# A nanobody interface on an actinomycete acyl carrier protein

The surface covered by this nanobody comprised the target's N-terminal segment, a helix further along the chain, and the loop following that helix. The target was an acyl carrier protein from Actinomycetes.

Target sequence: MAVQELTIEDLKRVLREAAGQDEGVNLDGDVLDLVFEELGYDSLAVLEASSRIQREYGINLEDSAVAGAETPRTLLTAVNQQLAATAWAETPHSAAAPPDRAGTVPTTTATQRRSHVA

Starting nanobody: DVQLVESGGGLVQPGGSLRLSCAASGFIDSIRSMGWFRQAPGKEREFIGAILWSDGSPFYAVSVKGRFTISRDNSKNTLYLQMNSLRPEDTAVYYCAALARPPSDPNELDWYWGQGTLVTVSS

Predicted structure:
Amino acid sequence: MAVQELTIEDLKRVLREAAGQDEGVNLDGDVLDLVFEELGYDSLAVLEASSRIQREYGINLEDSAVAGAETPRTLLTAVNQQLAATAWAETPHSAAAPPDRAGTVPTTTATQRRSHVA
Amino acid sequence: DVQLVESGGGLVQPGGSLRLSCAASGFIDSIRSMGWFRQAPGKEREFIGAILWSDGSPFYAVSVKGRFTISRDNSKNTLYLQMNSLRPEDTAVYYCAALARPPSDPNELDWYWGQGTLVTVSS
């Protein structure tokens, strides 16, 4: 599957789910730099949102990174750093450049050197 | 279509330092992350570290933390790898790589690789 990046809209969705459909929280508009507390989210809600993100996107966040994320922007940064790290870790082990040739054999050109880079 | 050109490799003595550069060109707006791998002869490719291109946040493999530093030039599309306290075990071909979304938007993220630059750490 394609590597994902968490957007502010993805984060808003997860925050709504973590808050248990709390209608008192306003996520409309530009919230990137507002402190979660000002948005109506306590530390437990942010921890739950972080848990959902880690499960949904298959990443692990250190507790200190979550605790230090006071705004949506800082949380998104921490998450997206881990998503990128996961993508880098999943790079094929045996690949030299270029690694994208697996499984594509046009006509048994087994003797073909990869010289078409020239 | 992103093109990556590494430079800065060479022969260095143990304990020495070397800085590698990787200049990116082409469809640079599609780049999401850039980073470094290395591959010693007969070994599997090893991840070194990368940055998120949007904000320059770096992250490293545990094996090189504290000795290697990744940075970028804000005014250019250039990634750097500063290597300090080099050891013979750091001898490898060092590859710059970029993780970028292709224009066709397939379900896979595409990798773009430089040709590699050889670093030899030897007396």

All structures and outcomes here came from computational prediction and assessment of the interface, not from measurement. Each design was built on the current lead and compared with it. Numbering is sequential along each chain and follows no antibody scheme. Target residues are identified as such, and all others belong to the binder.

## CDR2 and CDR3

L52T changed a CDR2 leucine in the starting design, which could not be placed reliably enough on the target to assign contacts. The ranking stayed about level, and the start remained the current lead. The placement was still uncertain, so little could be inferred about this position.

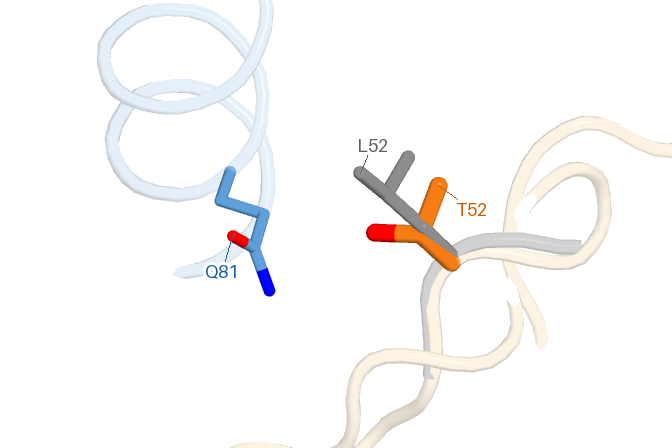
L52T near target Q81, with the old binder laid onto the new pose, the old side chain gray, the new one orange and the target blue. Only one of the repeated predictions is pictured each time, with dashes for its possible hydrogen bonds; a bond that most other predictions lack is treated as absent in the text.

F59K/L109G replaced hydrophobic residues in CDR2 and CDR3, whose partners were likewise unknown. This design ranked worse and was set aside. It had no dependable pose either, leaving no contacts to explain the decline.

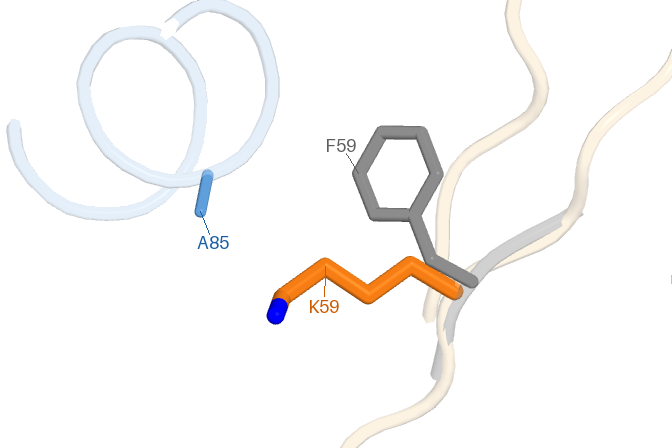
F59K near target A85, with the old binder laid onto the new pose.

## CDR1

R32Y exchanged a CDR1 arginine, again without assignable contacts, for tyrosine. The predicted effect was strongly positive, and this design became the current lead. The complex now had a defined pose, in which Y32 lay against target V3 and A84 and hydrogen-bonded to the latter's backbone. An aromatic ring probably suited this nonpolar patch better than a flexible, charged side chain.

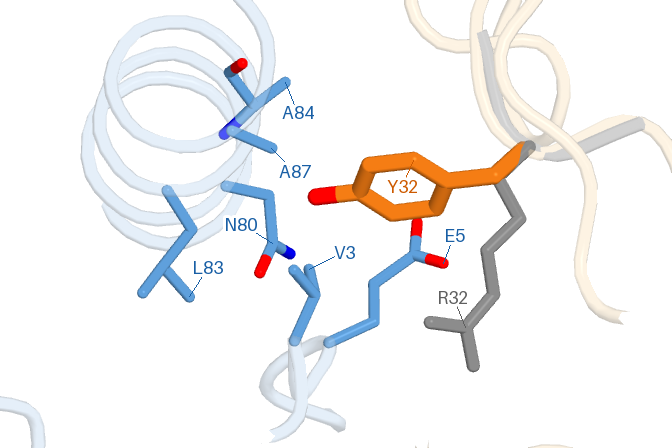
R32Y among target V3, E5, N80, L83, A84 and A87, with the old binder laid onto the new pose.

## Around the target helix

G35A/D110E altered a CDR1 glycine that grazed target W88 and a CDR3 aspartate with no consistent partner. The pair was expected to hurt and was not kept. In a shifted pose, A35 and W111 rested on target W88, while E110 brushed target G103. However, S54 lost its hydrogen bond to target E5, and W111 left target Q112 and R114. These losses may have outweighed the added packing.

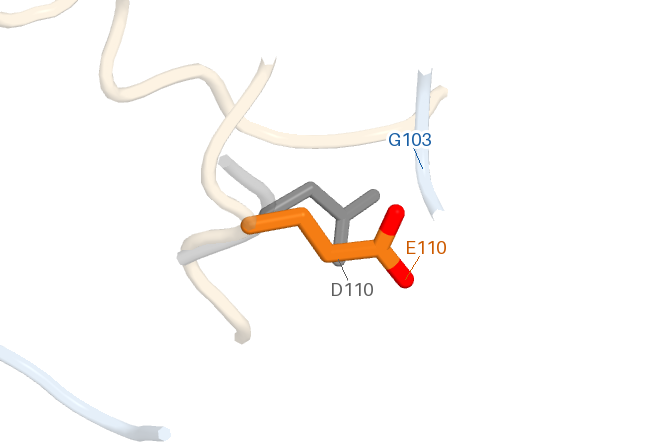
D110E near target G103, with the old binder laid onto the new pose.

A50Q/F59Q made two CDR2 positions polar. A50 had touched target W88, and F59 had spanned target Q81, A84, A85 and W88. The design ranked worse than the current lead. Q50 still met target W88 and hydrogen-bonded to the backbone of target Q81, the only partner Q59 retained. The pose moved, giving Y32 hydrogen bonds to target N80 but breaking the bond from S54 to target E5. The new polar contacts apparently could not replace the ring's broad coverage.

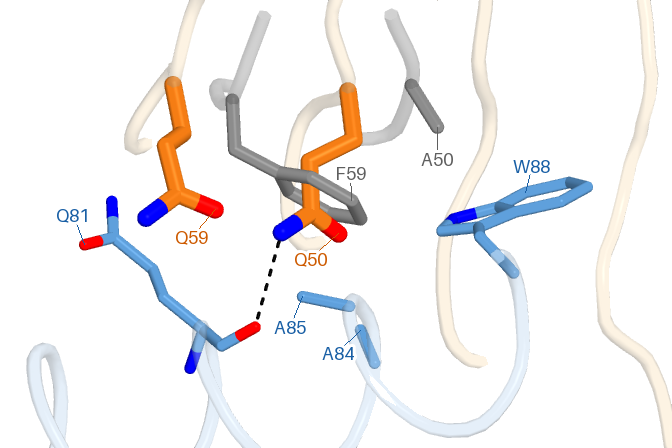
A50Q/F59Q beside target Q81, A84, A85 and W88.

S33L/L99W enlarged two neighbors of the same helix. S33 in CDR1 had both packed against and hydrogen-bonded to target W88, while L99 in CDR3 had contacted target A87 and W88. The substitutions were predicted to destabilize the complex severely, and no reliable pose remained. Crowding and loss of the serine hydroxyl were plausible causes, though neither substitution was tested alone.

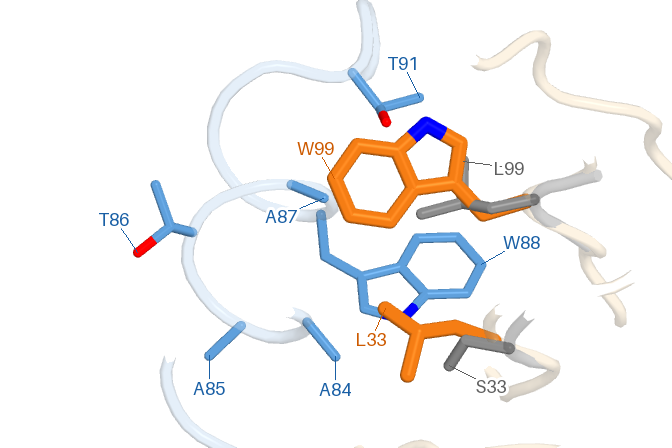
S33L/L99W laid onto the earlier design's pose, near target A84, A87, W88 and T91.

F59N/A97L replaced the ring lying along the helix and enlarged a CDR3 alanine that touched target W88. This design ranked far worse. L97 kept that contact, but N59 only skimmed target Q81 and A85. The binder shifted, and the backbone hydrogen bond to target Q81 passed from P58 to S57. New bonds from R45 and W111 seemingly did not offset the lost aromatic packing, although L97 may also have contributed to the decline.

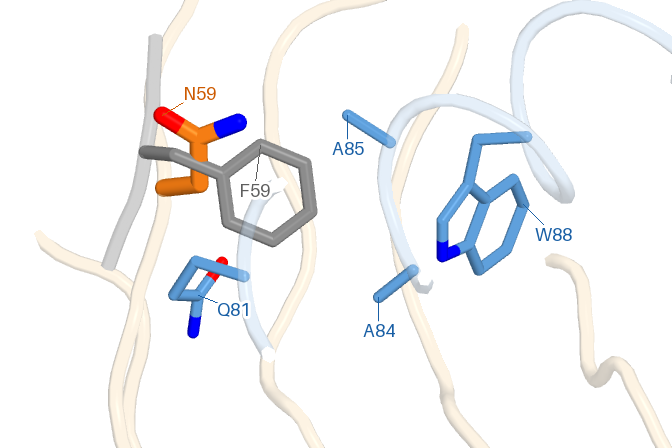
F59N beside target Q81, A84, A85 and W88.

A50T/S57F added bulk in CDR2, where A50 met target W88 and S57 hydrogen-bonded to target Q81. The predicted effect was strongly negative, and the binder could no longer be placed with confidence. Phenylalanine cannot make the serine's side-chain hydrogen bond, and either larger residue might have obstructed the approach to the helix.

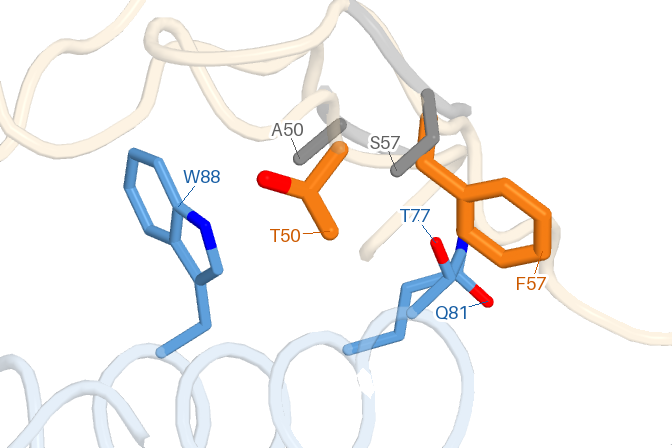
A50T/S57F laid onto the earlier design's pose, near target T77, Q81 and W88.

F59Q alone removed the ring that covered target Q81, A84, A85 and W88. It was expected to hurt greatly, so the R32Y design remained the current lead. In a shifted pose, Q59 hydrogen-bonded to the side chain and backbone of target Q81 but gave up the packing, and W111 moved from target Q112 and R114 to target E90. This suggested that position 59 needed a broad nonpolar face, consistent with the lysine and asparagine designs. Why the penalty was milder alongside A50Q was uncertain, though the extra bond from Q50 may have compensated in part.

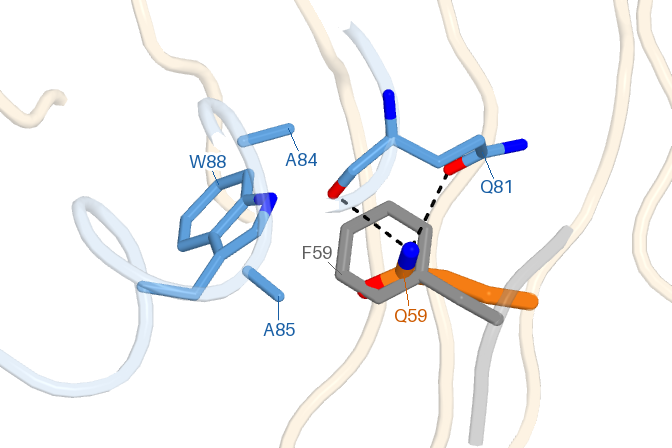
F59Q beside target Q81, A84, A85 and W88.

## The margins of the helix contact

M34L/P102R changed a CDR1 methionine in marginal contact with target W88 and a CDR3 proline with no lasting partner. The design ranked better, and both substitutions were carried forward. L34 remained marginal, R102 found no steady partner, and W111 lost its contact with target Q112, so the contacts did not explain the gain.

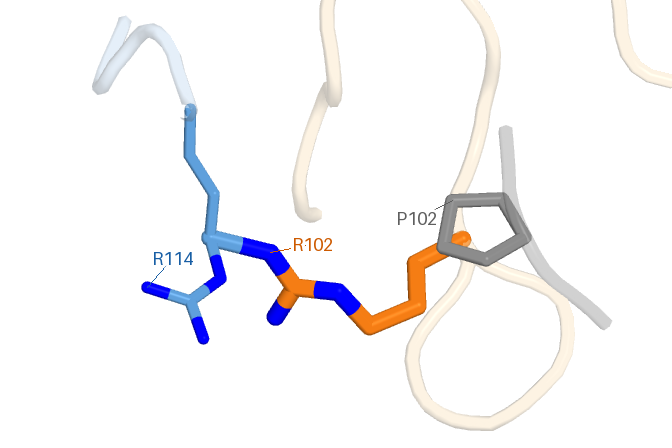
P102R with target R114.

L99I/R102L swapped the leucine on target A87 and W88 for its isomer and replaced the unengaged arginine. The predicted effect was neutral, and the current lead stood. I99 kept both partners. As the pose shifted, Y32, F37 and R101 gained contacts while W113 lost target H93. Position 99 appeared to tolerate a hydrophobic residue of equal size, and the charge at 102 seemed dispensable in this pairing.

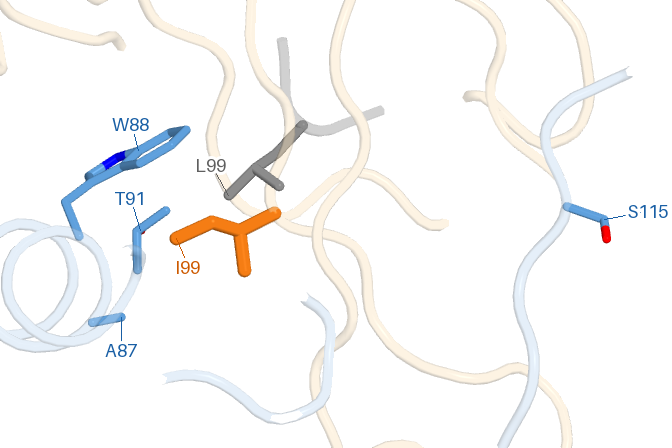
L99I with target A87, W88, T91 and S115.

P58A replaced a CDR2 proline whose backbone hydrogen-bonded to target Q81. It ranked about the same and was not adopted. A58 preserved the bond, although L52 lost its packing against that target residue. A main-chain interaction presumably had little need of the proline ring.

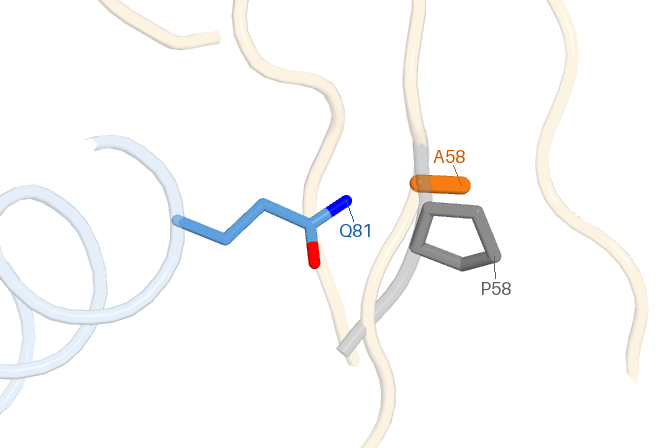
P58A beside target Q81.

## Around the target's N-terminus

Y32F/P58H removed the tyrosine hydroxyl and put histidine at the position bonded to target Q81. In the current lead, Y32 rested on target A84 and hydrogen-bonded to the backbone of target Q4. The pair was predicted to destabilize the complex greatly. In an altered pose, F32 contacted target V3, E5, L83 and A84, while H58 hardly reached target Q81. Losing both hydrogen bonds probably mattered, but the two substitutions' shares could not be separated.

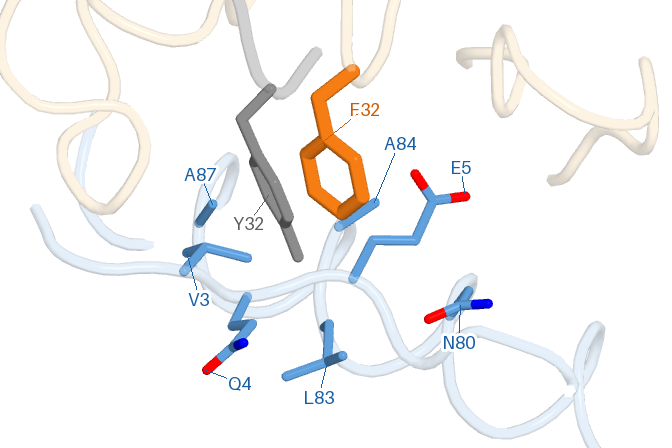
Y32F among target V3, Q4, E5, N80, L83, A84 and A87.

I28T/L109V changed a CDR1 isoleucine without a regular partner and a CDR3 leucine that lightly touched target A87. The predicted effect was positive, making this the current lead. The pose shifted, and V109 packed against target M1 and V3, forming a main-chain hydrogen bond with the former. E108 gained packing and a hydrogen bond at target A2, while L52 lost target Q81. Closer pairing with the N-terminus was the likely benefit, although an indirect effect of the still unengaged T28 could not be excluded.

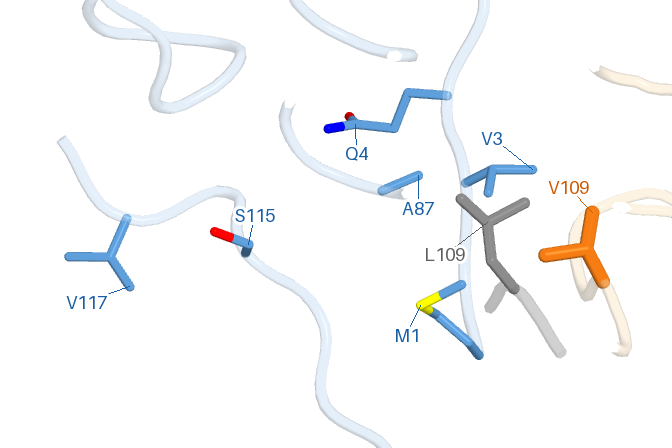
L109V with target M1, V3, Q4, A87, S115 and V117.

N107Y/Y112V altered two CDR3 residues: N107 shared a main-chain hydrogen bond with target V3, and Y112 had no persistent contact. The pair was expected neither to help nor to hurt and was not retained. Y107 kept the bond, and V112 remained unengaged. The pose moved, and gains at target T91 and Q81 may have balanced losses at target H93 and E5.

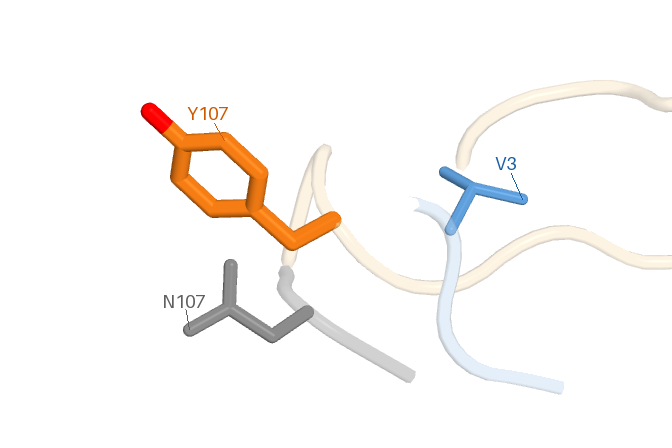
N107Y beside target V3.

## The whole interface

The best design carried I28T/R32Y/M34L/P102R/L109V. It ranked far better than the start and had a confidently predicted interface.

Final nanobody: DVQLVESGGGLVQPGGSLRLSCAASGFTDSIYSLGWFRQAPGKEREFIGAILWSDGSPFYAVSVKGRFTISRDNSKNTLYLQMNSLRPEDTAVYYCAALARRPSDPNEVDWYWGQGTLVTVSS

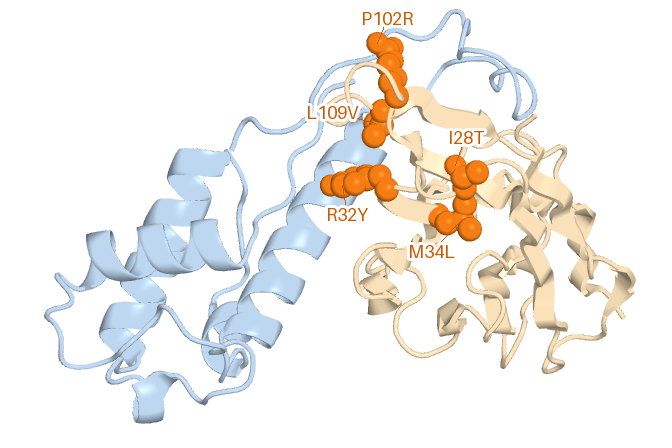
The final complex, with the target pale blue, the binder pale orange and the side chains that differ from the start as orange spheres.

On this target, the predictions favor a close fit around the helix. Target W88 was surrounded by small residues (S33, A50 and A97), the aromatic F37, F47 and F59, and a medium-sized aliphatic residue at 99. Polar groups held the earlier part of the helix, with D55 bonded to target T77, and S57 and the backbone at 58 bonded to target Q81. Beyond the helix, W111 and W113 covered the target loop from T91 to H93.

At the target's N-terminus, the predictions favor tyrosine at 32, bridging to the helix, and polar partners for target E5, supplied by S54 and a salt bridge from R101. They also favor main-chain pairing through 107 and 109, with a compact hydrophobic side chain at 109. They argue against polar replacements for F59 and, on the evidence of paired substitutions only, against added bulk around target W88 or at 57, and against giving up the hydrogen bonds at 32 and 58.